# A Minibinder Against a Phage Tail Assembly Chaperone

A tyrosine, set on a helix among a leucine and two glutamates, marks this site on a phage tail assembly chaperone from Peptoniphilaceae. A 66-residue minibinder lays its first helix across the site, with the second helix at the margin. All structures and binding effects described here are computed predictions, not measurements.

Target sequence: MALNAKELIKKRDLINQKKNKEIEIEVPDTGTFLFRLPTLEDYEDSEAYAKNRKKQILANNYLIHACCIEPNLRDEELLKEFECKEPVEIVDKIFMIGEITSIADTLVKKAGFDKDNIEVVDKIKN

Starting binder: MEEIILEFKSRMSFANNLYYLRFARAASKGDEELLEKTAEKYIEKVKEAVDEFIEEMKEYLRRENQ

Predicted starting complex, target first:
Amino acid sequence: MALNAKELIKKRDLINQKKNKEIEIEVPDTGTFLFRLPTLEDYEDSEAYAKNRKKQILANNYLIHACCIEPNLRDEELLKEFECKEPVEIVDKIFMIGEITSIADTLVKKAGFDKDNIEVVDKIKN
Amino acid sequence: MEEIILEFKSRMSFANNLYYLRFARAASKGDEELLEKTAEKYIEKVKEAVDEFIEEMKEYLRRENQ
């Protein structure tokens, strides 16, 4: 039997949590990082950031910095300890270039291929 | 030489992720013209990355031969 309106209202907090999906990514020998999913606007901002600095490899760095929730990559003490002039620089200080690429790929995979949220419906492609 | 390869991989990964989302948006709107324009821009971006990679690799090989 499908949900009635009162049952749907009771699920409001769960529904909002689903829309604000966050993922954990484990980076070997470094730790676990919590991210929000990137949007197309995040990617466009990342491209602009890298273009403005004439260094296209920085686009992934910006994306990771923008989407990382925990640890706080804007923390003043953290940035001082790693001698960062601007916040995005921390990404190169804590991650290898291959790790940066892998993290960025994982984020887009979860954003674009989230089929696991929809199952059990014959008329919808699984 | 490994740095050149890793930078190419990073650039291609970003380009593929960006254009994956642009293709998805164009397809969801059913906009065939936007889809074709997006494909043209993707091909240009890929060619730019490949051309720069090849140029860097050629410079590396010239230094090895001196």

Each trial makes one or more replacements in the reference, meaning the best design so far, and is judged against it.

## The edge at target Leu40 and Glu44

The binder is first altered by R25K, and its predicted grip stays about as it was. Binder Arg25 rests on target Leu40 and forms a salt bridge with Glu44, whereas lysine only grazes Leu40. Binder Leu21 also gains contact with target Phe113. The bridge appears dispensable, and the starting design remains the reference.

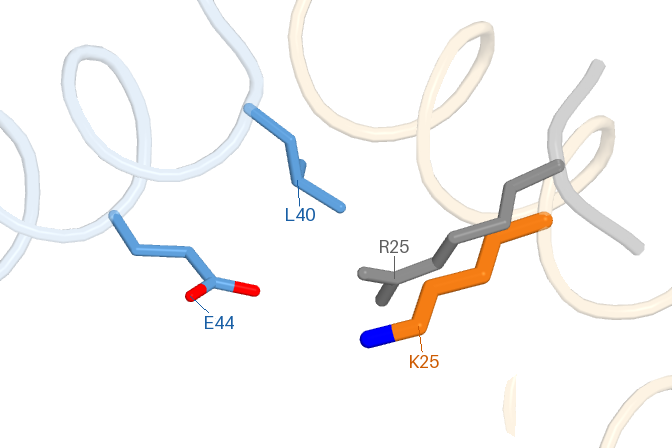
R25K beside target Leu40 and Glu44, with the old side chain gray, the new one orange and target residues blue. These views use one predicted model apiece and draw its polar contacts as dashes; a bond that most other predictions lack is treated as absent in the text.

L21R/R22P is expected to render the binder less potent than the reference. Binder Leu21 covers target Leu40 and Tyr43, and binder Arg22 pairs with target Glu44 and Glu47. The variant has no reliable pose and is dropped. A charge on a nonpolar patch and a proline within a helix are both plausible causes.

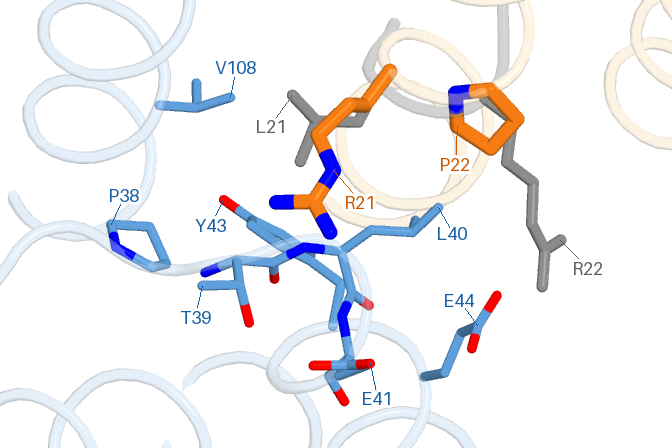
L21R/R22P laid onto the earlier design's pose, near target Leu40, Tyr43 and Glu44.

## The surface around target Asn60

S10D renders the binder more potent in the prediction and is carried forward. Binder Ser10 touches target Ile57 and hydrogen-bonds to Asn60. Aspartate keeps these interactions, adds a hydrogen bond to target Thr101 and fits against Asn60, Ile97 and Thr101, while binder Leu21 picks up target Phe113. The carboxylate probably helps by spanning two polar partners.

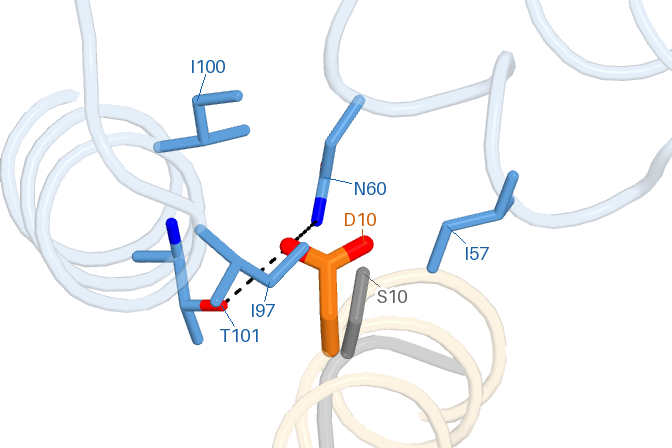
S10D among target Ile57, Asn60, Ile97 and Thr101.

With F14L, the modelled grip is greatly loosened. The ring of binder Phe14 lies against target Tyr43, Ser46, Glu47, Ala59 and Asn60, and the leucine variant cannot be placed with confidence. Leucine is also hydrophobic, so the size and flat face of the ring seem to matter. Phe14 stays.

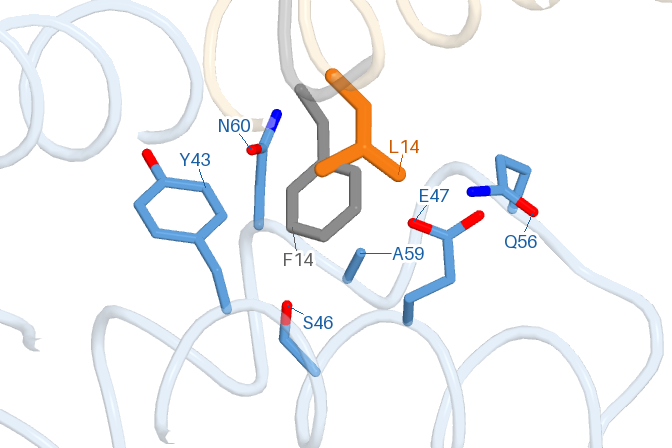
F14L beside target Tyr43, Ser46, Glu47, Ala59 and Asn60.

S13Y is predicted to leave the binder far less potent than the reference. Binder Ser13 hydrogen-bonds to target Asp105, and no dependable complex emerges with tyrosine. Its hydroxyl sits at the end of a bulky ring, probably too far out to serve the same partner. Serine is retained.

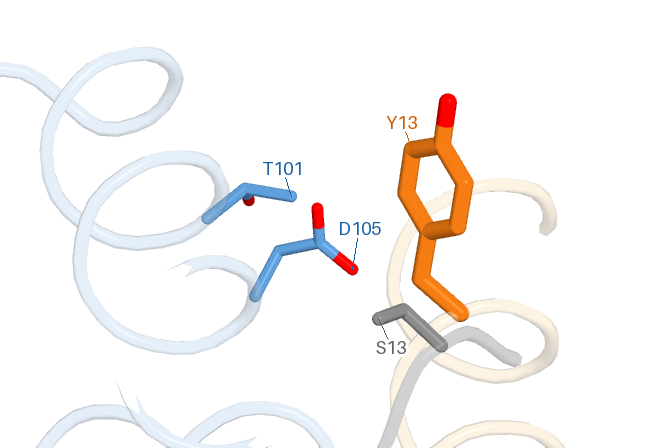
S13Y near target Thr101 and Asp105.

D10T/R11Q renders computed binding far weaker and is set aside. It removes both binder Asp10, which links target Asn60 and Thr101, and binder Arg11, which leans on target Gln56. Threonine may be too short to make that link, but the pose is uncertain and neither replacement is tested alone.

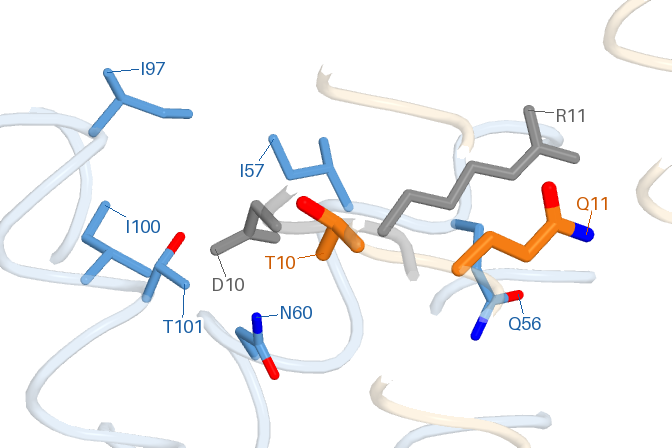
D10T/R11Q beside target Gln56, Ile57, Asn60 and Thr101.

The binder is altered by D10S/K29E, and its predicted grip is loosened sharply. The Asp10 carboxylate is removed, binder Lys29 has no steady contact to lose, and the variant finds no convincing placement. Since serine supports a pose in the starting design, the charge reversal may contribute, perhaps through repulsion from the acidic site. The reference stands.

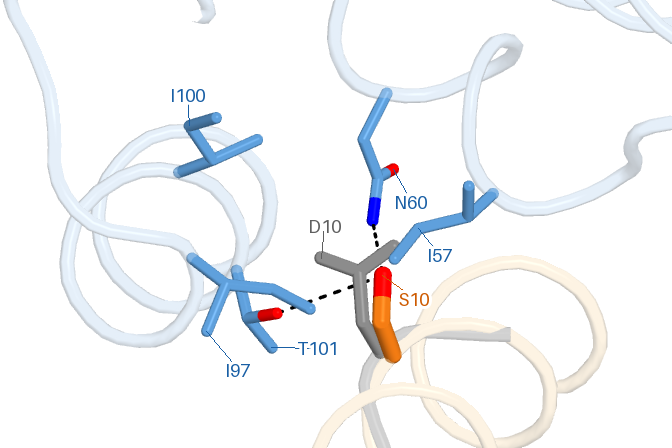
D10S among target Ile57, Asn60, Ile97 and Thr101.

## The target's glutamates and Thr101

R22K is expected to leave the binder about as potent as the reference. Binder Arg22 bridges to target Glu44 and Glu47, while lysine merely brushes Leu40 and Glu44. These salt bridges seem to add little, possibly because water competes for the charges. Arginine is kept.

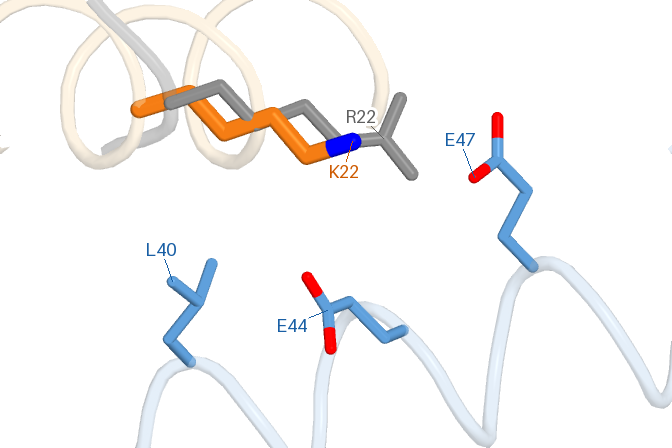
R22K near target Leu40, Glu44 and Glu47.

D10I renders the binder far less potent in the model and is discarded. Isoleucine might seem suited to target Ile57 and Ile97, but its side chain cannot hydrogen-bond to Asn60 or Thr101 as aspartate does, and no trustworthy pose results. Binder position 10 appears to need polarity despite its oily neighbors.

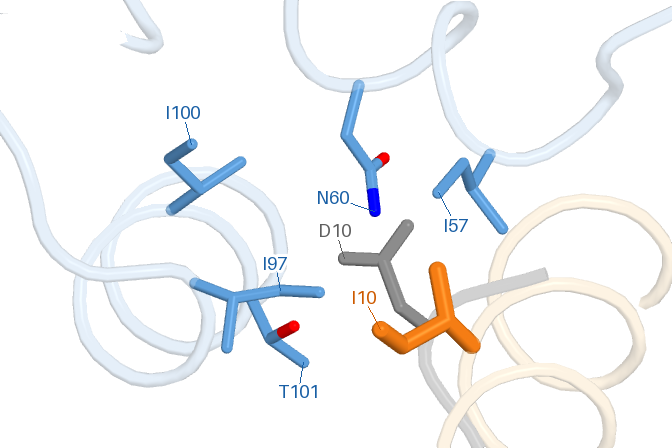
D10I among target Ile57, Asn60, Ile97 and Thr101.

## Target Tyr43 and Gln56

The binder is altered by R11N/L21F. Its predicted grip is thereby tightened, and both replacements enter the reference. Binder Asn11 touches target Gln56 as arginine did. Binder Phe21 keeps leucine's contacts with target Leu40 and Tyr43, though here not with Phe113, and binder Glu52 gains a hydrogen bond to target Gln56. A ring may cover the nonpolar patch better, but this trial cannot apportion the credit.

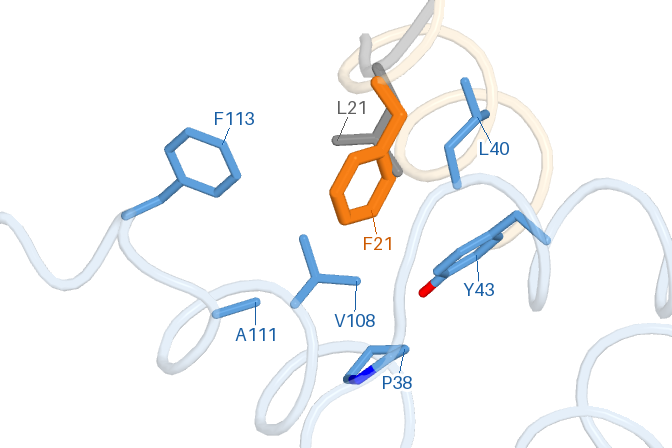
L21F beside target Leu40, Tyr43, Val108 and Phe113.

F14G/A49T is computed to make the binder far less potent than the reference, and it is not kept. Glycine strips away the ring that spans target Tyr43 to Asn60 and may destabilize the helix, while binder Ala49, on the second helix, only skims target Gln56. The variant has no secure pose. Loss of Phe14 is the likelier cause, given F14L, although threonine may contribute.

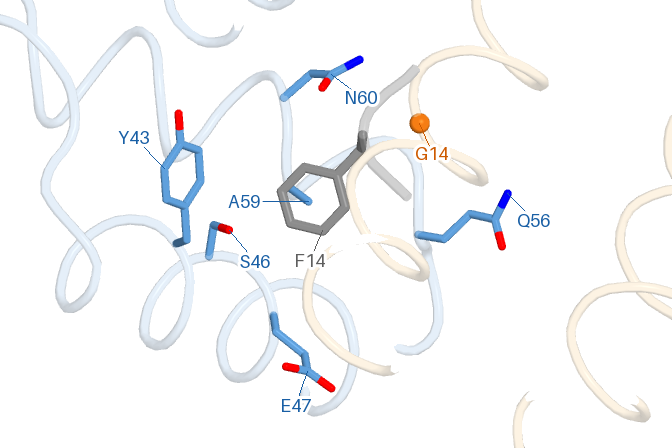
F14G near target Tyr43, Ser46, Glu47, Ala59 and Asn60.

L18K renders predicted binding much weaker. Binder Leu18 lies on target Tyr43 and Glu47. Lysine could in principle pair with the glutamate, yet the model yields no reliable complex, suggesting that nonpolar cover for the tyrosine matters more. Leucine stays.

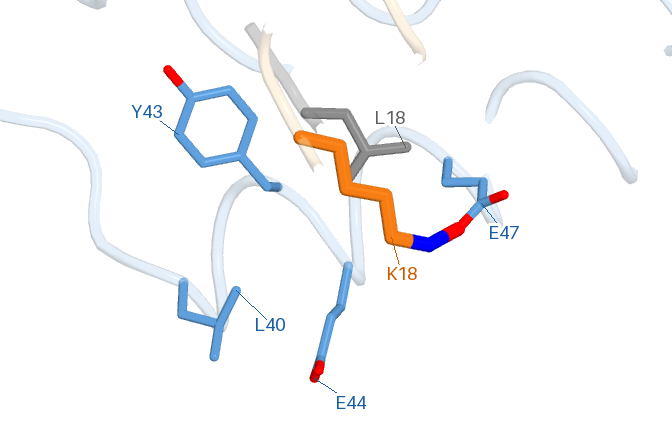
L18K beside target Leu40, Tyr43, Glu44 and Glu47.

With E52D, the modelled grip is tightened, and the variant becomes the reference. Binder Glu52 hydrogen-bonds to target Gln56 from the second helix, whereas the shorter aspartate makes no lasting contact. Binder Arg22 also loses its bridge to target Glu47. The contacts do not explain the gain.

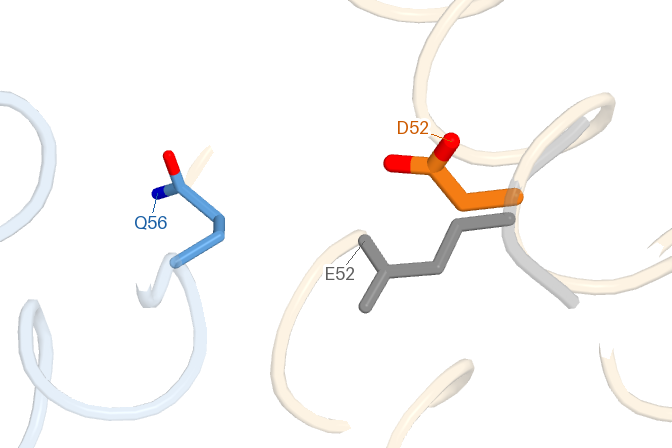
E52D near target Gln56.

## The flanks at target Phe113 and Ile57

Y20A/R25K is predicted to render the binder more potent than the reference, and both replacements are adopted. Binder Tyr20 scarcely meets target Phe113, but alanine settles against it. Binder Lys25 rests on target Leu40, as arginine did. The small, helix-favoring alanine may allow a closer fit. R25K was neutral earlier, but in a different background, so the credit remains uncertain.

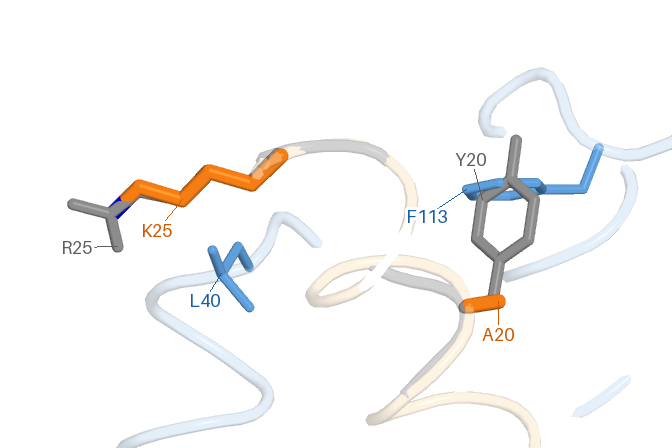
Y20A/R25K beside target Leu40 and Phe113.

F21L renders the binder far less potent by prediction, so Phe21 stays. In the reference its ring reaches target Thr39, Leu40, Tyr43 and Phe113. Leucine misses Thr39, and binder Ala20 parts from target Phe113. A new hydrogen bond from binder Asn11 to the backbone of target Ile57 does not compensate, nor does the restored bridge from binder Arg22 to target Glu47. Although earlier references carried leucine, this one seems to depend on the broader ring.

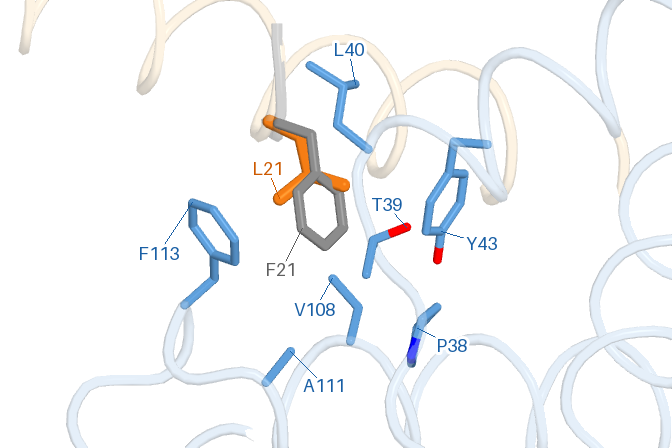
F21L among target Thr39, Leu40, Tyr43 and Phe113.

The binder is altered by E7V/A20M, and its computed grip is essentially unchanged. Binder Val7 meets target Ile57 and Ile97 as glutamate does, and binder Met20 preserves alanine's contact with target Phe113. Both positions look tolerant, so smallness alone is unlikely to be the requirement at position 20. The reference is retained.

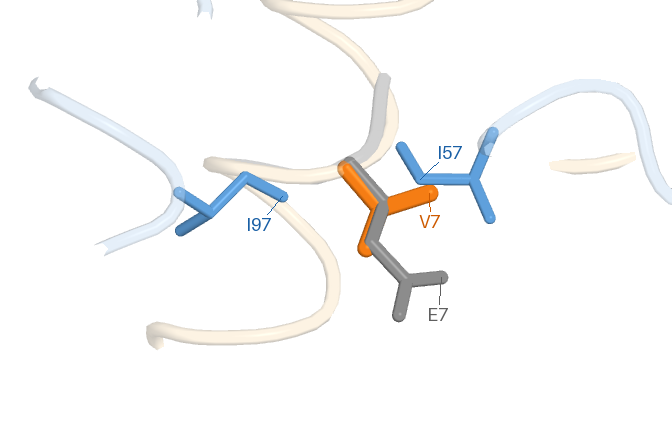
E7V beside target Ile57 and Ile97.

N11Q/F21M is expected to leave the binder far less potent than the reference and is not adopted. Binder Gln11 adds target Ile57 to its Gln56 contact, but binder Met21 holds only target Leu40 and Tyr43, giving up Thr39 and Phe113. Binder Glu7 and Lys25 lose target Ile97 and Leu40 respectively, while binder Arg22 regains target Glu47. The resemblance to F21L points to the missing ring, though glutamine may share the responsibility.

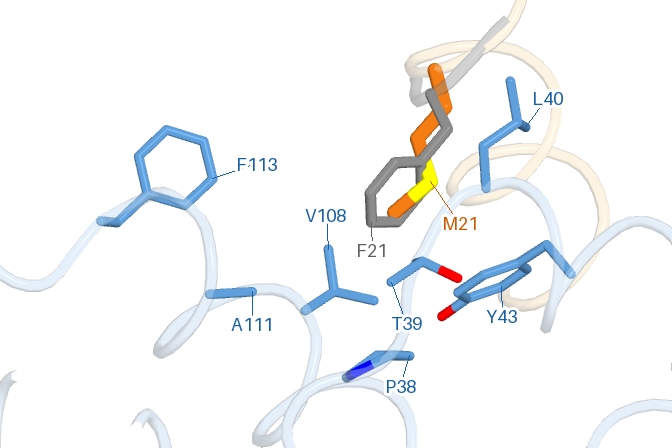
F21M among target Thr39, Leu40, Tyr43 and Phe113.

## The interface as a whole

The best design carries S10D/R11N/Y20A/L21F/R25K/E52D. It is predicted to bind far better than the starting binder, and its interface is modelled with confidence.

Final binder: MEEIILEFKDNMSFANNLYAFRFAKAASKGDEELLEKTAEKYIEKVKEAVDDFIEEMKEYLRRENQ

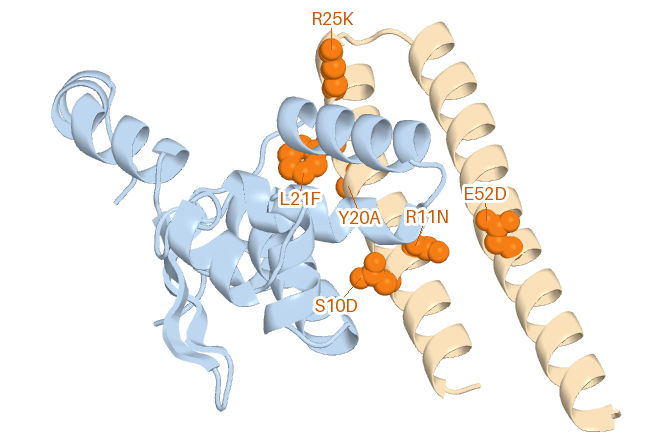
The whole final complex, with the target pale blue, the binder pale orange and side chains that differ from the start as orange spheres.

The predictions favor a continuous binder helix that surrounds target Tyr43 with nonpolar side chains: phenylalanines at positions 14 and 21, with leucine at 18 between them. Beside this cluster they favor compact polar residues, with Asp10 linking target Asn60 and Thr101, and Ser13 bonding to target Asp105. Binder Asn17 also bonds to Asp105, but is never varied.

The margins allow more freedom. Binder positions 22 and 25 accept lysine or arginine, position 7 glutamate or valine, and position 20 alanine or methionine. Aspartate is preferred to glutamate at 52 for no evident reason. The predictions disfavor smaller or more flexible substitutes for either phenylalanine, a nonpolar residue at 10, a bulky ring at 13 and lysine at 18, and probably also a charge at 21 or proline within the helix. Extra salt bridges at the edge are not predicted to make up for lost aromatic packing.